# Side-chain swaps in an antibody Fv against a response regulator

The target was a response regulator from Alphaproteobacteria, possibly a single domain of it: MDGGIAVLLFEDEPLVAMFVRQALEDEGFKVLLATDSREAKEALEEEIDTAAALVTDIRLGTGLSGWELARLAREHRPGLPVVYVSGDSAVDHSAHGVPDSVMIQKPFVAAQLITALATLLNSQINESD

The starting Fv, with heavy (HC) and light (LC) chains each numbered sequentially, was: VH: QVQLQQSGPRLVRPSQTLSLTCAISGDSIDGDLAIWSWIRQSPSRGLEWLGRTLKLSKWRNDYAVSVKSRITVNPDTSRNQFTLQLNSVTPEDTALYYCARAAYGPGGRYFEYWGQGTLVTVSS VL: QSALTQPASVSGSPGQSITISCTGTSSDVISRGYVSWYQQHPDKAPKVLLYDVSKRPSGVSSRFSGSKSGNTASLTISGLQAEDQADYHCSSVTSNGQRVFGGGTKLTVL

Here is the predicted structure of the unmutated complex.
Amino acid sequence: MDGGIAVLLFEDEPLVAMFVRQALEDEGFKVLLATDSREAKEALEEEIDTAAALVTDIRLGTGLSGWELARLAREHRPGLPVVYVSGDSAVDHSAHGVPDSVMIQKPFVAAQLITALATLLNSQINESD
Amino acid sequence: QVQLQQSGPRLVRPSQTLSLTCAISGDSIDGDLAIWSWIRQSPSRGLEWLGRTLKLSKWRNDYAVSVKSRITVNPDTSRNQFTLQLNSVTPEDTALYYCARAAYGPGGRYFEYWGQGTLVTVSS
Amino acid sequence: QSALTQPASVSGSPGQSITISCTGTSSDVISRGYVSWYQQHPDKAPKVLLYDVSKRPSGVSSRFSGSKSGNTASLTISGLQAEDQADYHCSSVTSNGQRVFGGGTKLTVL
Repeated sequence: MDGGIAVLLFEDEPLVAMFVRQALEDEGFKVLLATDSREAKEALEEEIDTAAALVTDIRLGTGLSGWELARLAREHRPGLPVVYVSGDSAVDHSAHGVPDSVMIQKPFVAAQLITALATLLNSQINESD
Repeated sequence: QVQLQQSGPRLVRPSQTLSLTCAISGDSIDGDLAIWSWIRQSPSRGLEWLGRTLKLSKWRNDYAVSVKSRITVNPDTSRNQFTLQLNSVTPEDTALYYCARAAYGPGGRYFEYWGQGTLVTVSS
Repeated sequence: QSALTQPASVSGSPGQSITISCTGTSSDVISRGYVSWYQQHPDKAPKVLLYDVSKRPSGVSSRFSGSKSGNTASLTISGLQAEDQADYHCSSVTSNGQRVFGGGTKLTVL
């Protein structure tokens, strides 16, 4: 892998997407951005086998939500690290989130996102094949 | 409602190819969150997942390791059906074959709709 | 060998509670929380009872409940009824995406 591990980023707000992309790229990740559910399904097709994590907003306009997209990703990669980014309440995450995922409420700082990812990625190293 | 109707031969000779068809009504095969699977059942092995197809941007297939070298699952969007093809069968492939749709609830974690089952005997 | 192990049979009397276990050969098969349970009456296709360990689809009686602890998932049927006599299968997914079933448990209602 040439210099970076890929992270899928599903976010439809341009300024949020650029903020998150920059934070991830600053940590050495490659970012595959999707801004709606059609692009998200294409990104999953392209990178789900090798992606290190998924970072997704809950609402992506029309089509599938981040809840459904994360479930699709986990259908192929049951252990894929998932971070949700949302203004929604923690109650929605406990009801709809995939197992062992994290939700970060907006507004947030880059350190919150990077810490959540690092924690999830370290947990994945300890799991058996 | 969603219904899965199976068809195909019930007797297959050893070394031949087992082919089964699952026709879908009440839903589209290329709908979002739809995962189309084949599962078989025998007294010696119980329920056994064989493989599946699902559409992201393209069709993706995943197969059970035990049959990976012999199996193909093909979607057919024009007929709203999907097929199982299992090559080089032996009597150990004798089983009740089901098609199933997973995707109700969390992303295919359970099989909600099942076909009626087709008992396939592999013998001379 | 199956990735999930179930007892071959269990029995109980009407009105009692019984529990059927499902143990993974690998700890992550159960701990990831993708365990499903299916009921199968003779000559019928399996019908889902529980998914994600403990969630019930619409229309499934609350007499069916699920839990996990360590490497074992459990299905509990309370208030046993004659119609509960059936085969019960657990299912999960391995870390490499293989869908797996336990060997099944025959429940006899005495």

All structures and effects described here were predicted by computation, and none was measured in an experiment.

## HC Ser57Lys + LC Val93Ser

HC Ser57, in CDR-H2, lay against target Glu42 and Glu45, while LC Val93, in CDR-L3, touched target Pro78. With both swapped, predicted affinity decreased sharply, and the starting design remained the template. The variant could not be placed reliably on the target, so neither swap could be singled out.

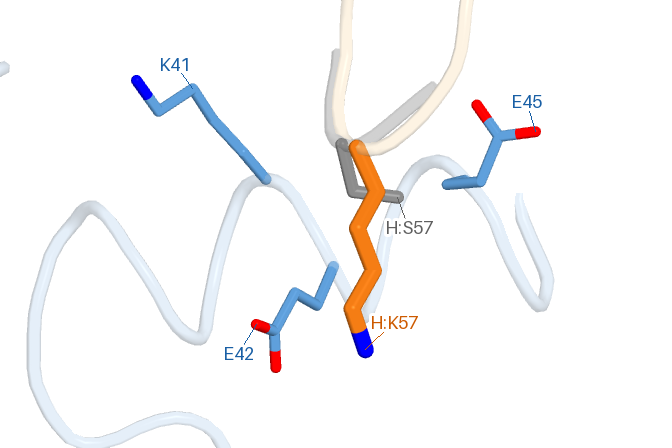
HC Ser57Lys overlaid on the earlier pose near target Lys41, Glu42 and Glu45, with the old side chain gray, the new orange and target residues blue. Here and below, any dashes link polar atoms that lie close in one sampled model; the description keeps to bonds found in a majority of the models.

## HC Tyr104Phe + HC Arg109Pro + LC Ser95Arg

In CDR-H3, HC Tyr104 had no steady contact and HC Arg109 grazed target Arg71 and Glu75. LC Ser95, in CDR-L3, brushed target Pro78. This variant was predicted to bind far better and became the template.

HC Phe104 packed against target Arg71, Leu72 and Glu75, LC Arg95 formed a salt bridge with target Glu127, and HC Pro109 scarcely reached target Glu75. A ring without a hydroxyl may have settled more easily beside the leucine, and the new charge pair probably helped, but the contributions were not separated.

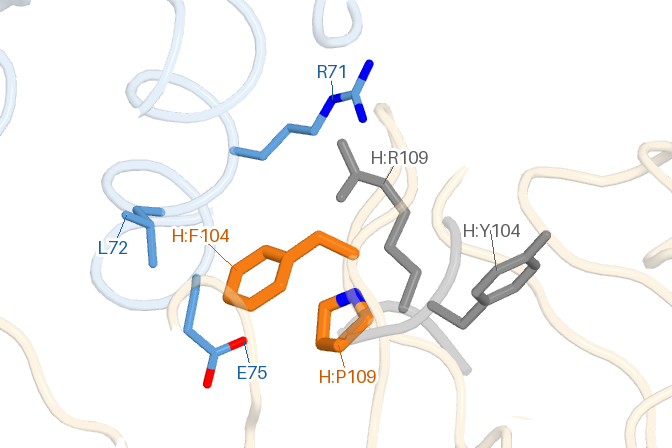
HC Tyr104Phe + HC Arg109Pro beside target Arg71, Leu72 and Glu75, with the old binder overlaid on the new pose.

## HC Leu54Arg + HC Ser57Thr

Within CDR-H2, HC Leu54 rested on target Leu72, Glu75 and His76, and HC Ser57 on target Glu42. Computed binding went down, so the template was kept.

HC Thr57 gained hydrogen bonds to target Glu45, but HC Arg54 only skimmed target His76. Losing the leucine's nonpolar packing probably outweighed the added bonds.

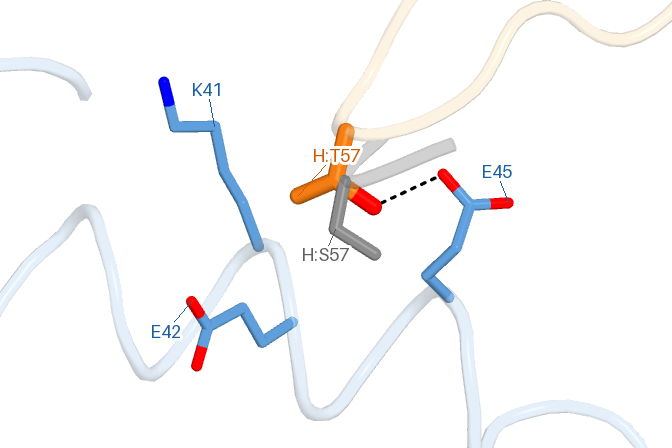
HC Ser57Thr beside target Lys41, Glu42 and Glu45.

## HC Leu33Met + LC Arg99Trp

HC Leu33, in CDR-H1, touched target Leu64, Glu68 and Leu72, and LC Arg99, in CDR-L3, formed a salt bridge with target Glu75. The variant was expected to be a much weaker binder and was dropped. No dependable binding geometry emerged. Tryptophan could not replace the positive charge, a plausible cause, although methionine may have contributed.

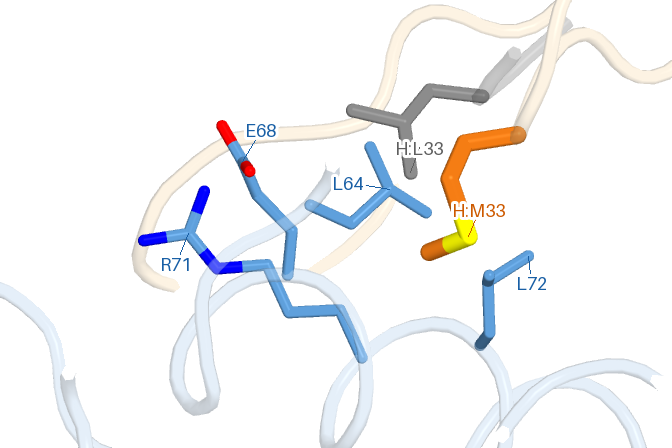
HC Leu33Met overlaid on the earlier pose near target Leu64, Glu68, Arg71 and Leu72.

## HC Ser57Thr + HC Pro106Asp

HC Ser57 touched target Glu42, while HC Pro106, in CDR-H3, lay against target Arg71 and His96. Predicted affinity increased, and both swaps entered the template.

HC Thr57 packed against target Lys41, Glu42 and Glu45, hydrogen-bonding to the last through both backbone and side chain. HC Asp106 made only glancing contacts, though the neighboring HC Gly105 backbone gained a bond to target Arg71. Threonine's hydroxyl and extra methyl seemed to suit this helix face, but the gain could not be assigned to one swap.

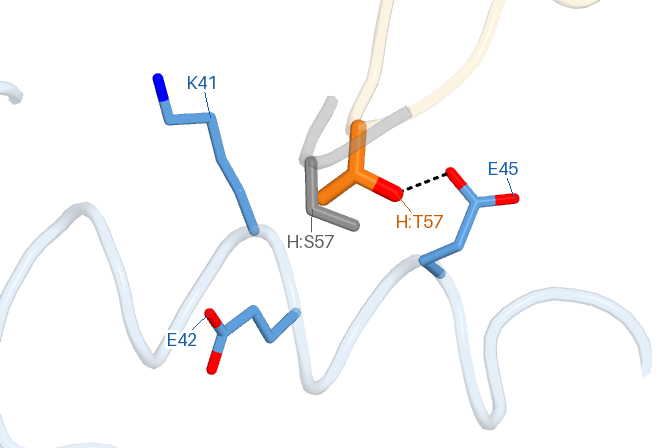
HC Ser57Thr with target Lys41, Glu42 and Glu45.

## HC Gly107Arg + LC Gly97Pro

HC Gly107, in CDR-H3, hardly reached target Arg71, and LC Gly97, in CDR-L3, grazed target Pro78. The variant was predicted to bind worse, leaving the template unchanged.

HC Arg107 hydrogen-bonded to the backbones of target Ser94 and Gly97, and LC Pro97 packed against target Pro78. These gains did not explain the decline. It may have reflected reduced loop flexibility or the lost backbone bond from HC Phe104 to target Arg71.

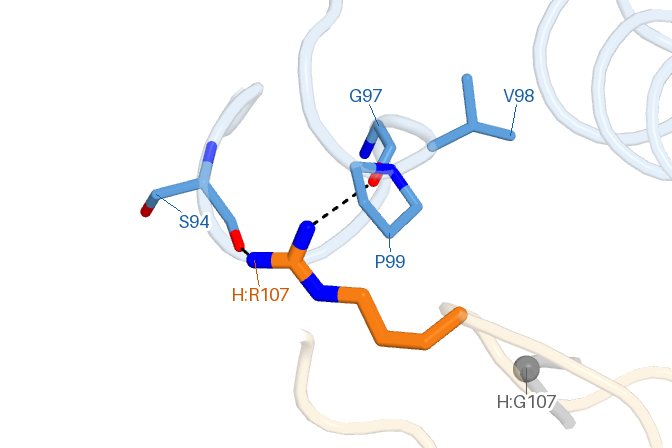
HC Gly107Arg near target Ser94, Gly97, Val98 and Pro99, with the old binder overlaid on the new pose.

## HC Leu33Val + HC Pro109Ser + LC Arg95Tyr

HC Leu33 contacted target Leu64 and Glu68, HC Pro109 brushed target Glu75, and LC Arg95 paired with target Glu127. Computed binding went down steeply, and none of the swaps was kept.

The shorter HC Val33 reached only target Leu64, and LC Tyr95 traded the salt bridge for packing against target Gly79 and Ile125. New hydrogen bonds from HC Ser109 to target Glu75 apparently could not compensate.

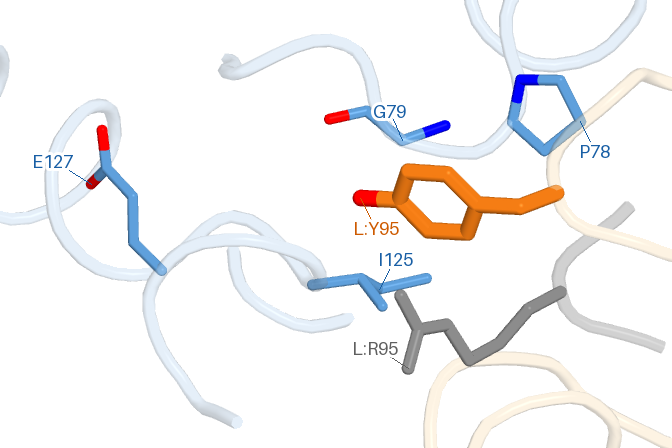
LC Arg95Tyr among target Pro78, Gly79, Ile125 and Glu127.

## HC Leu56Phe + LC Arg99Trp

HC Leu56, in CDR-H2, nestled among target Lys41, Leu44, Glu45, Leu72 and His76, while LC Arg99 paired with target Glu75. A large decrease in predicted affinity followed, and the template stood. The modelled complex was too uncertain to interpret, but crowding by the ring and loss of the salt bridge were both possible causes.

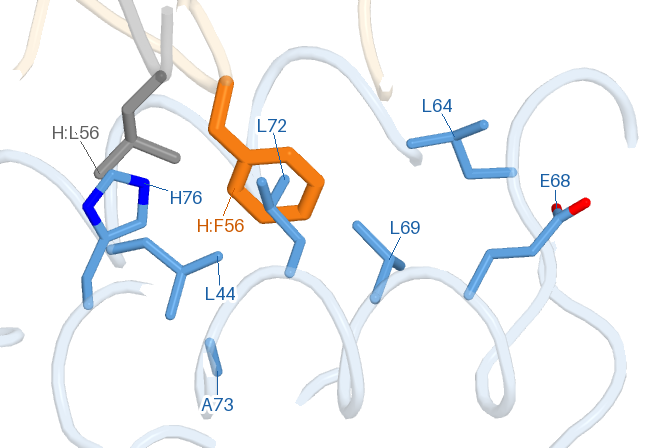
HC Leu56Phe overlaid on the earlier pose, with target residues including Leu44, Leu72 and His76.

## HC Phe104Tyr + HC Pro109Phe

HC Phe104 covered target Arg71, Leu72 and Glu75, whereas HC Pro109 only skimmed that glutamate. Predicted to bind far worse, the variant was set aside.

HC Phe109 took over those target residues, and HC Tyr104 retained only Leu72, losing its backbone bond to Arg71. The rings may have competed for one patch, or the hydroxyl may have been costly to bury.

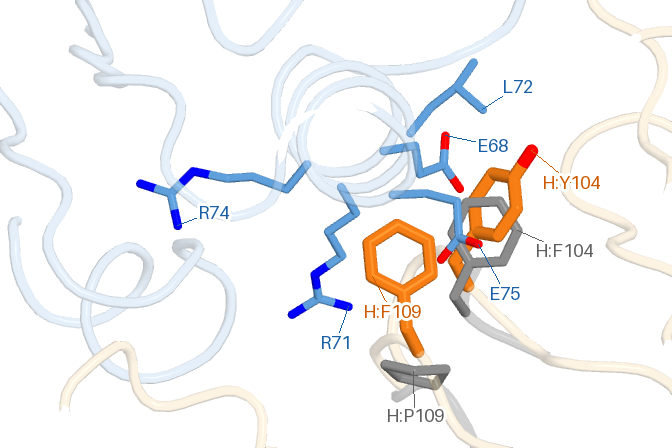
HC Phe104Tyr + HC Pro109Phe near target Glu68, Arg71, Leu72, Arg74 and Glu75.

## HC Ile35Val + HC Leu56Trp

HC Ile35, in CDR-H1, leaned on target Glu75, and HC Leu56 sat between the target helices bearing Leu44 and Leu72. Predicted affinity decreased greatly, and the template was retained.

HC Val35 nearly lost touch with target Glu75. HC Trp56 reached target Ile48 but left Lys41, while HC Leu54 and HC Arg60 lost packing against target His76. The bulky indole probably disturbed its neighbors, and the shortened valine may have added to the cost.

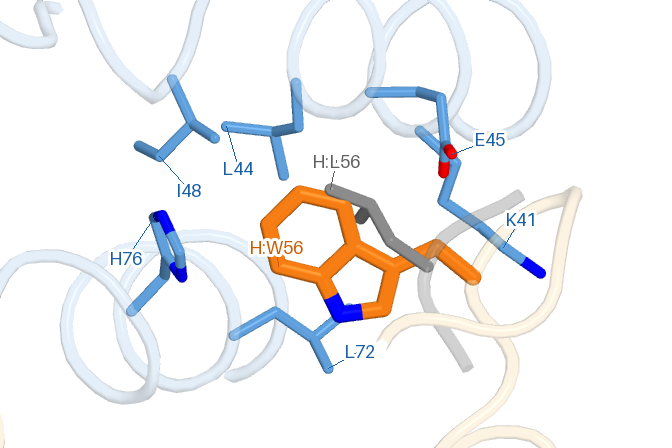
HC Leu56Trp among target Lys41, Leu44, Glu45, Ile48, Leu72 and His76.

## HC Leu33Met + LC Arg99Leu

HC Leu33 lay on target Leu64 and Glu68, and LC Arg99 bridged to target Glu75. This combination was expected to be a far weaker binder and was discarded. It had no reliable placement. Like tryptophan, leucine removed the charge facing the glutamate, although methionine again confounded the comparison.

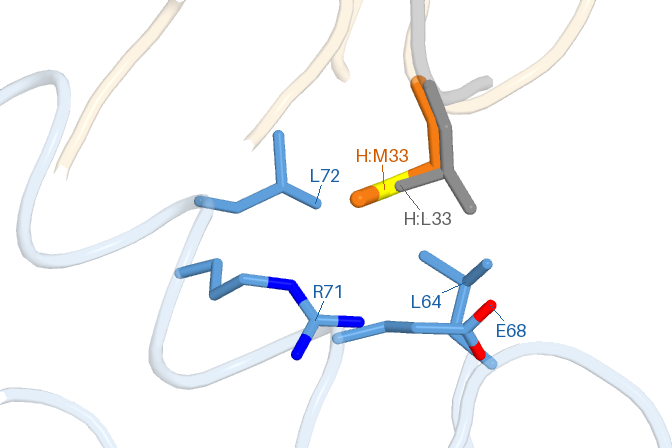
HC Leu33Met near target Leu64, Glu68, Arg71 and Leu72.

## HC Leu54Phe + HC Phe104Asp

HC Leu54 and HC Phe104 both packed against target Leu72 and Glu75. When they were swapped, computed binding went down markedly, so the template stayed. The variant's position on the target was unresolved. Aspartate presumably removed aromatic packing and brought a like charge near target Glu75, while HC Phe54 may have been too large.

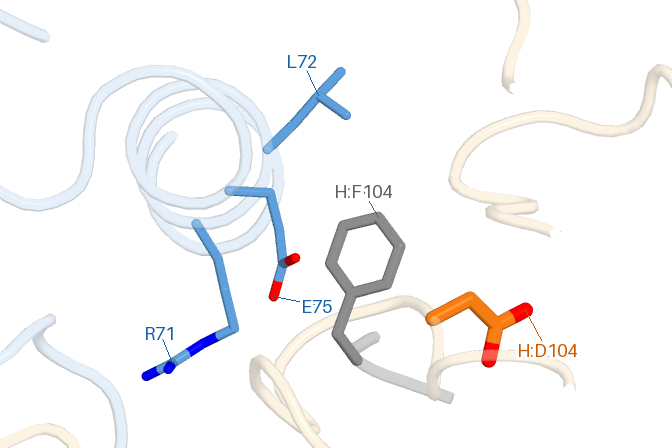
HC Phe104Asp beside target Arg71, Leu72 and Glu75.

## HC Thr57Ser + LC Arg99Leu

HC Thr57 hydrogen-bonded to target Glu45, and LC Arg99 paired with target Glu75. The variant was predicted to bind much worse and was not adopted. No trustworthy complex emerged. Because earlier templates had accommodated HC Ser57, losing the arginine was the likelier cause.

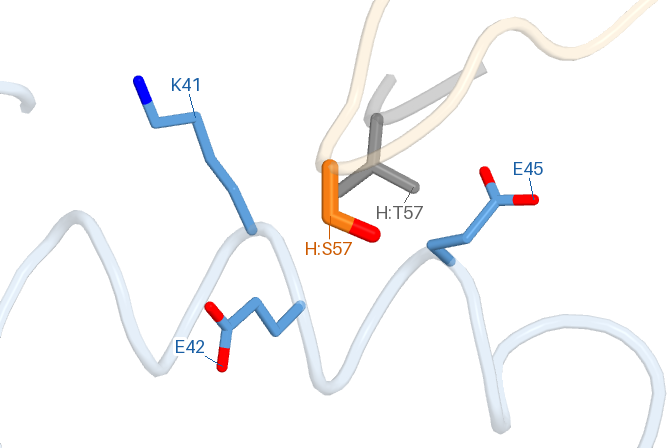
HC Thr57Ser beside target Lys41, Glu42 and Glu45.

## HC Thr57Lys + HC Lys58Tyr + LC Arg32Tyr

HC Thr57 and its CDR-H2 neighbor Lys58 both held target Glu45. LC Arg32, in CDR-L1, touched target Pro99 and lay near the like-charged target Arg74. Predicted affinity decreased substantially, and the swaps were not carried forward.

LC Tyr32 hydrogen-bonded to target Arg74, and both HC positions kept their backbone bonds to target Glu45. However, HC Lys57 lacked threonine's side-chain bond and wider packing, and HC Phe104 and Gly105 lost their bonds to target Arg71. These losses probably outweighed any relief of repulsion.

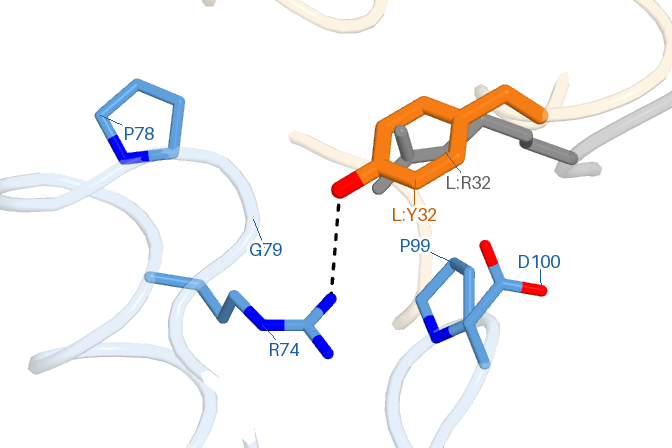
LC Arg32Tyr near target Arg74, Pro78, Gly79, Pro99 and Asp100.

## The resulting design and the target's preferences

The best design carried HC Ser57Thr + HC Tyr104Phe + HC Pro106Asp + HC Arg109Pro + LC Ser95Arg. It was expected to be a far stronger binder than the starting Fv, and its interface was modelled with confidence.

Its sequence was: VH: QVQLQQSGPRLVRPSQTLSLTCAISGDSIDGDLAIWSWIRQSPSRGLEWLGRTLKLTKWRNDYAVSVKSRITVNPDTSRNQFTLQLNSVTPEDTALYYCARAAFGDGGPYFEYWGQGTLVTVSS VL: QSALTQPASVSGSPGQSITISCTGTSSDVISRGYVSWYQQHPDKAPKVLLYDVSKRPSGVSSRFSGSKSGNTASLTISGLQAEDQADYHCSSVTRNGQRVFGGGTKLTVL

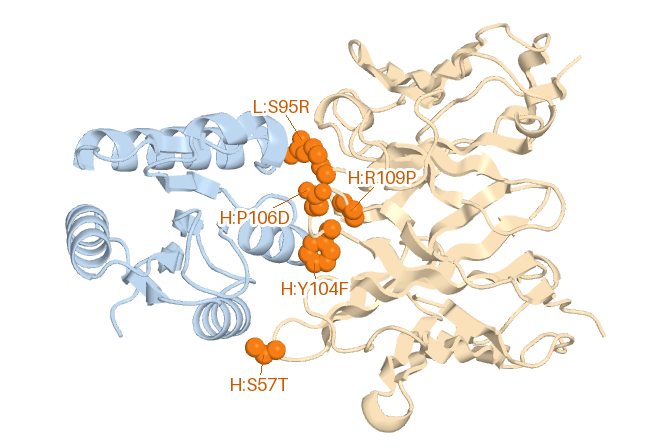
The whole final complex, with the target pale blue, the binder pale orange and side chains that differ from the start as orange spheres.

The predictions favored a closely fitted nonpolar center around target Leu72, made of leucines at HC 54 and 56 and phenylalanine at HC 104, flanked by HC Leu33 and Ile35. Around it, they favored polar partners for the target's acids: HC Thr57 for Glu45, LC Arg95 for Glu127 and especially LC Arg99 for Glu75. Salt bridges from HC Asp32 to target Lys41, and from HC Arg60 to target Glu45 and Asp49, were present but never probed.

They disfavored variants that enlarged or charged the central residues, shortened the flanking ones, put lysine at HC 57 or removed either CDR-L3 arginine, even when new contacts formed. Since swaps always came in combination, each single-position preference remained an inference.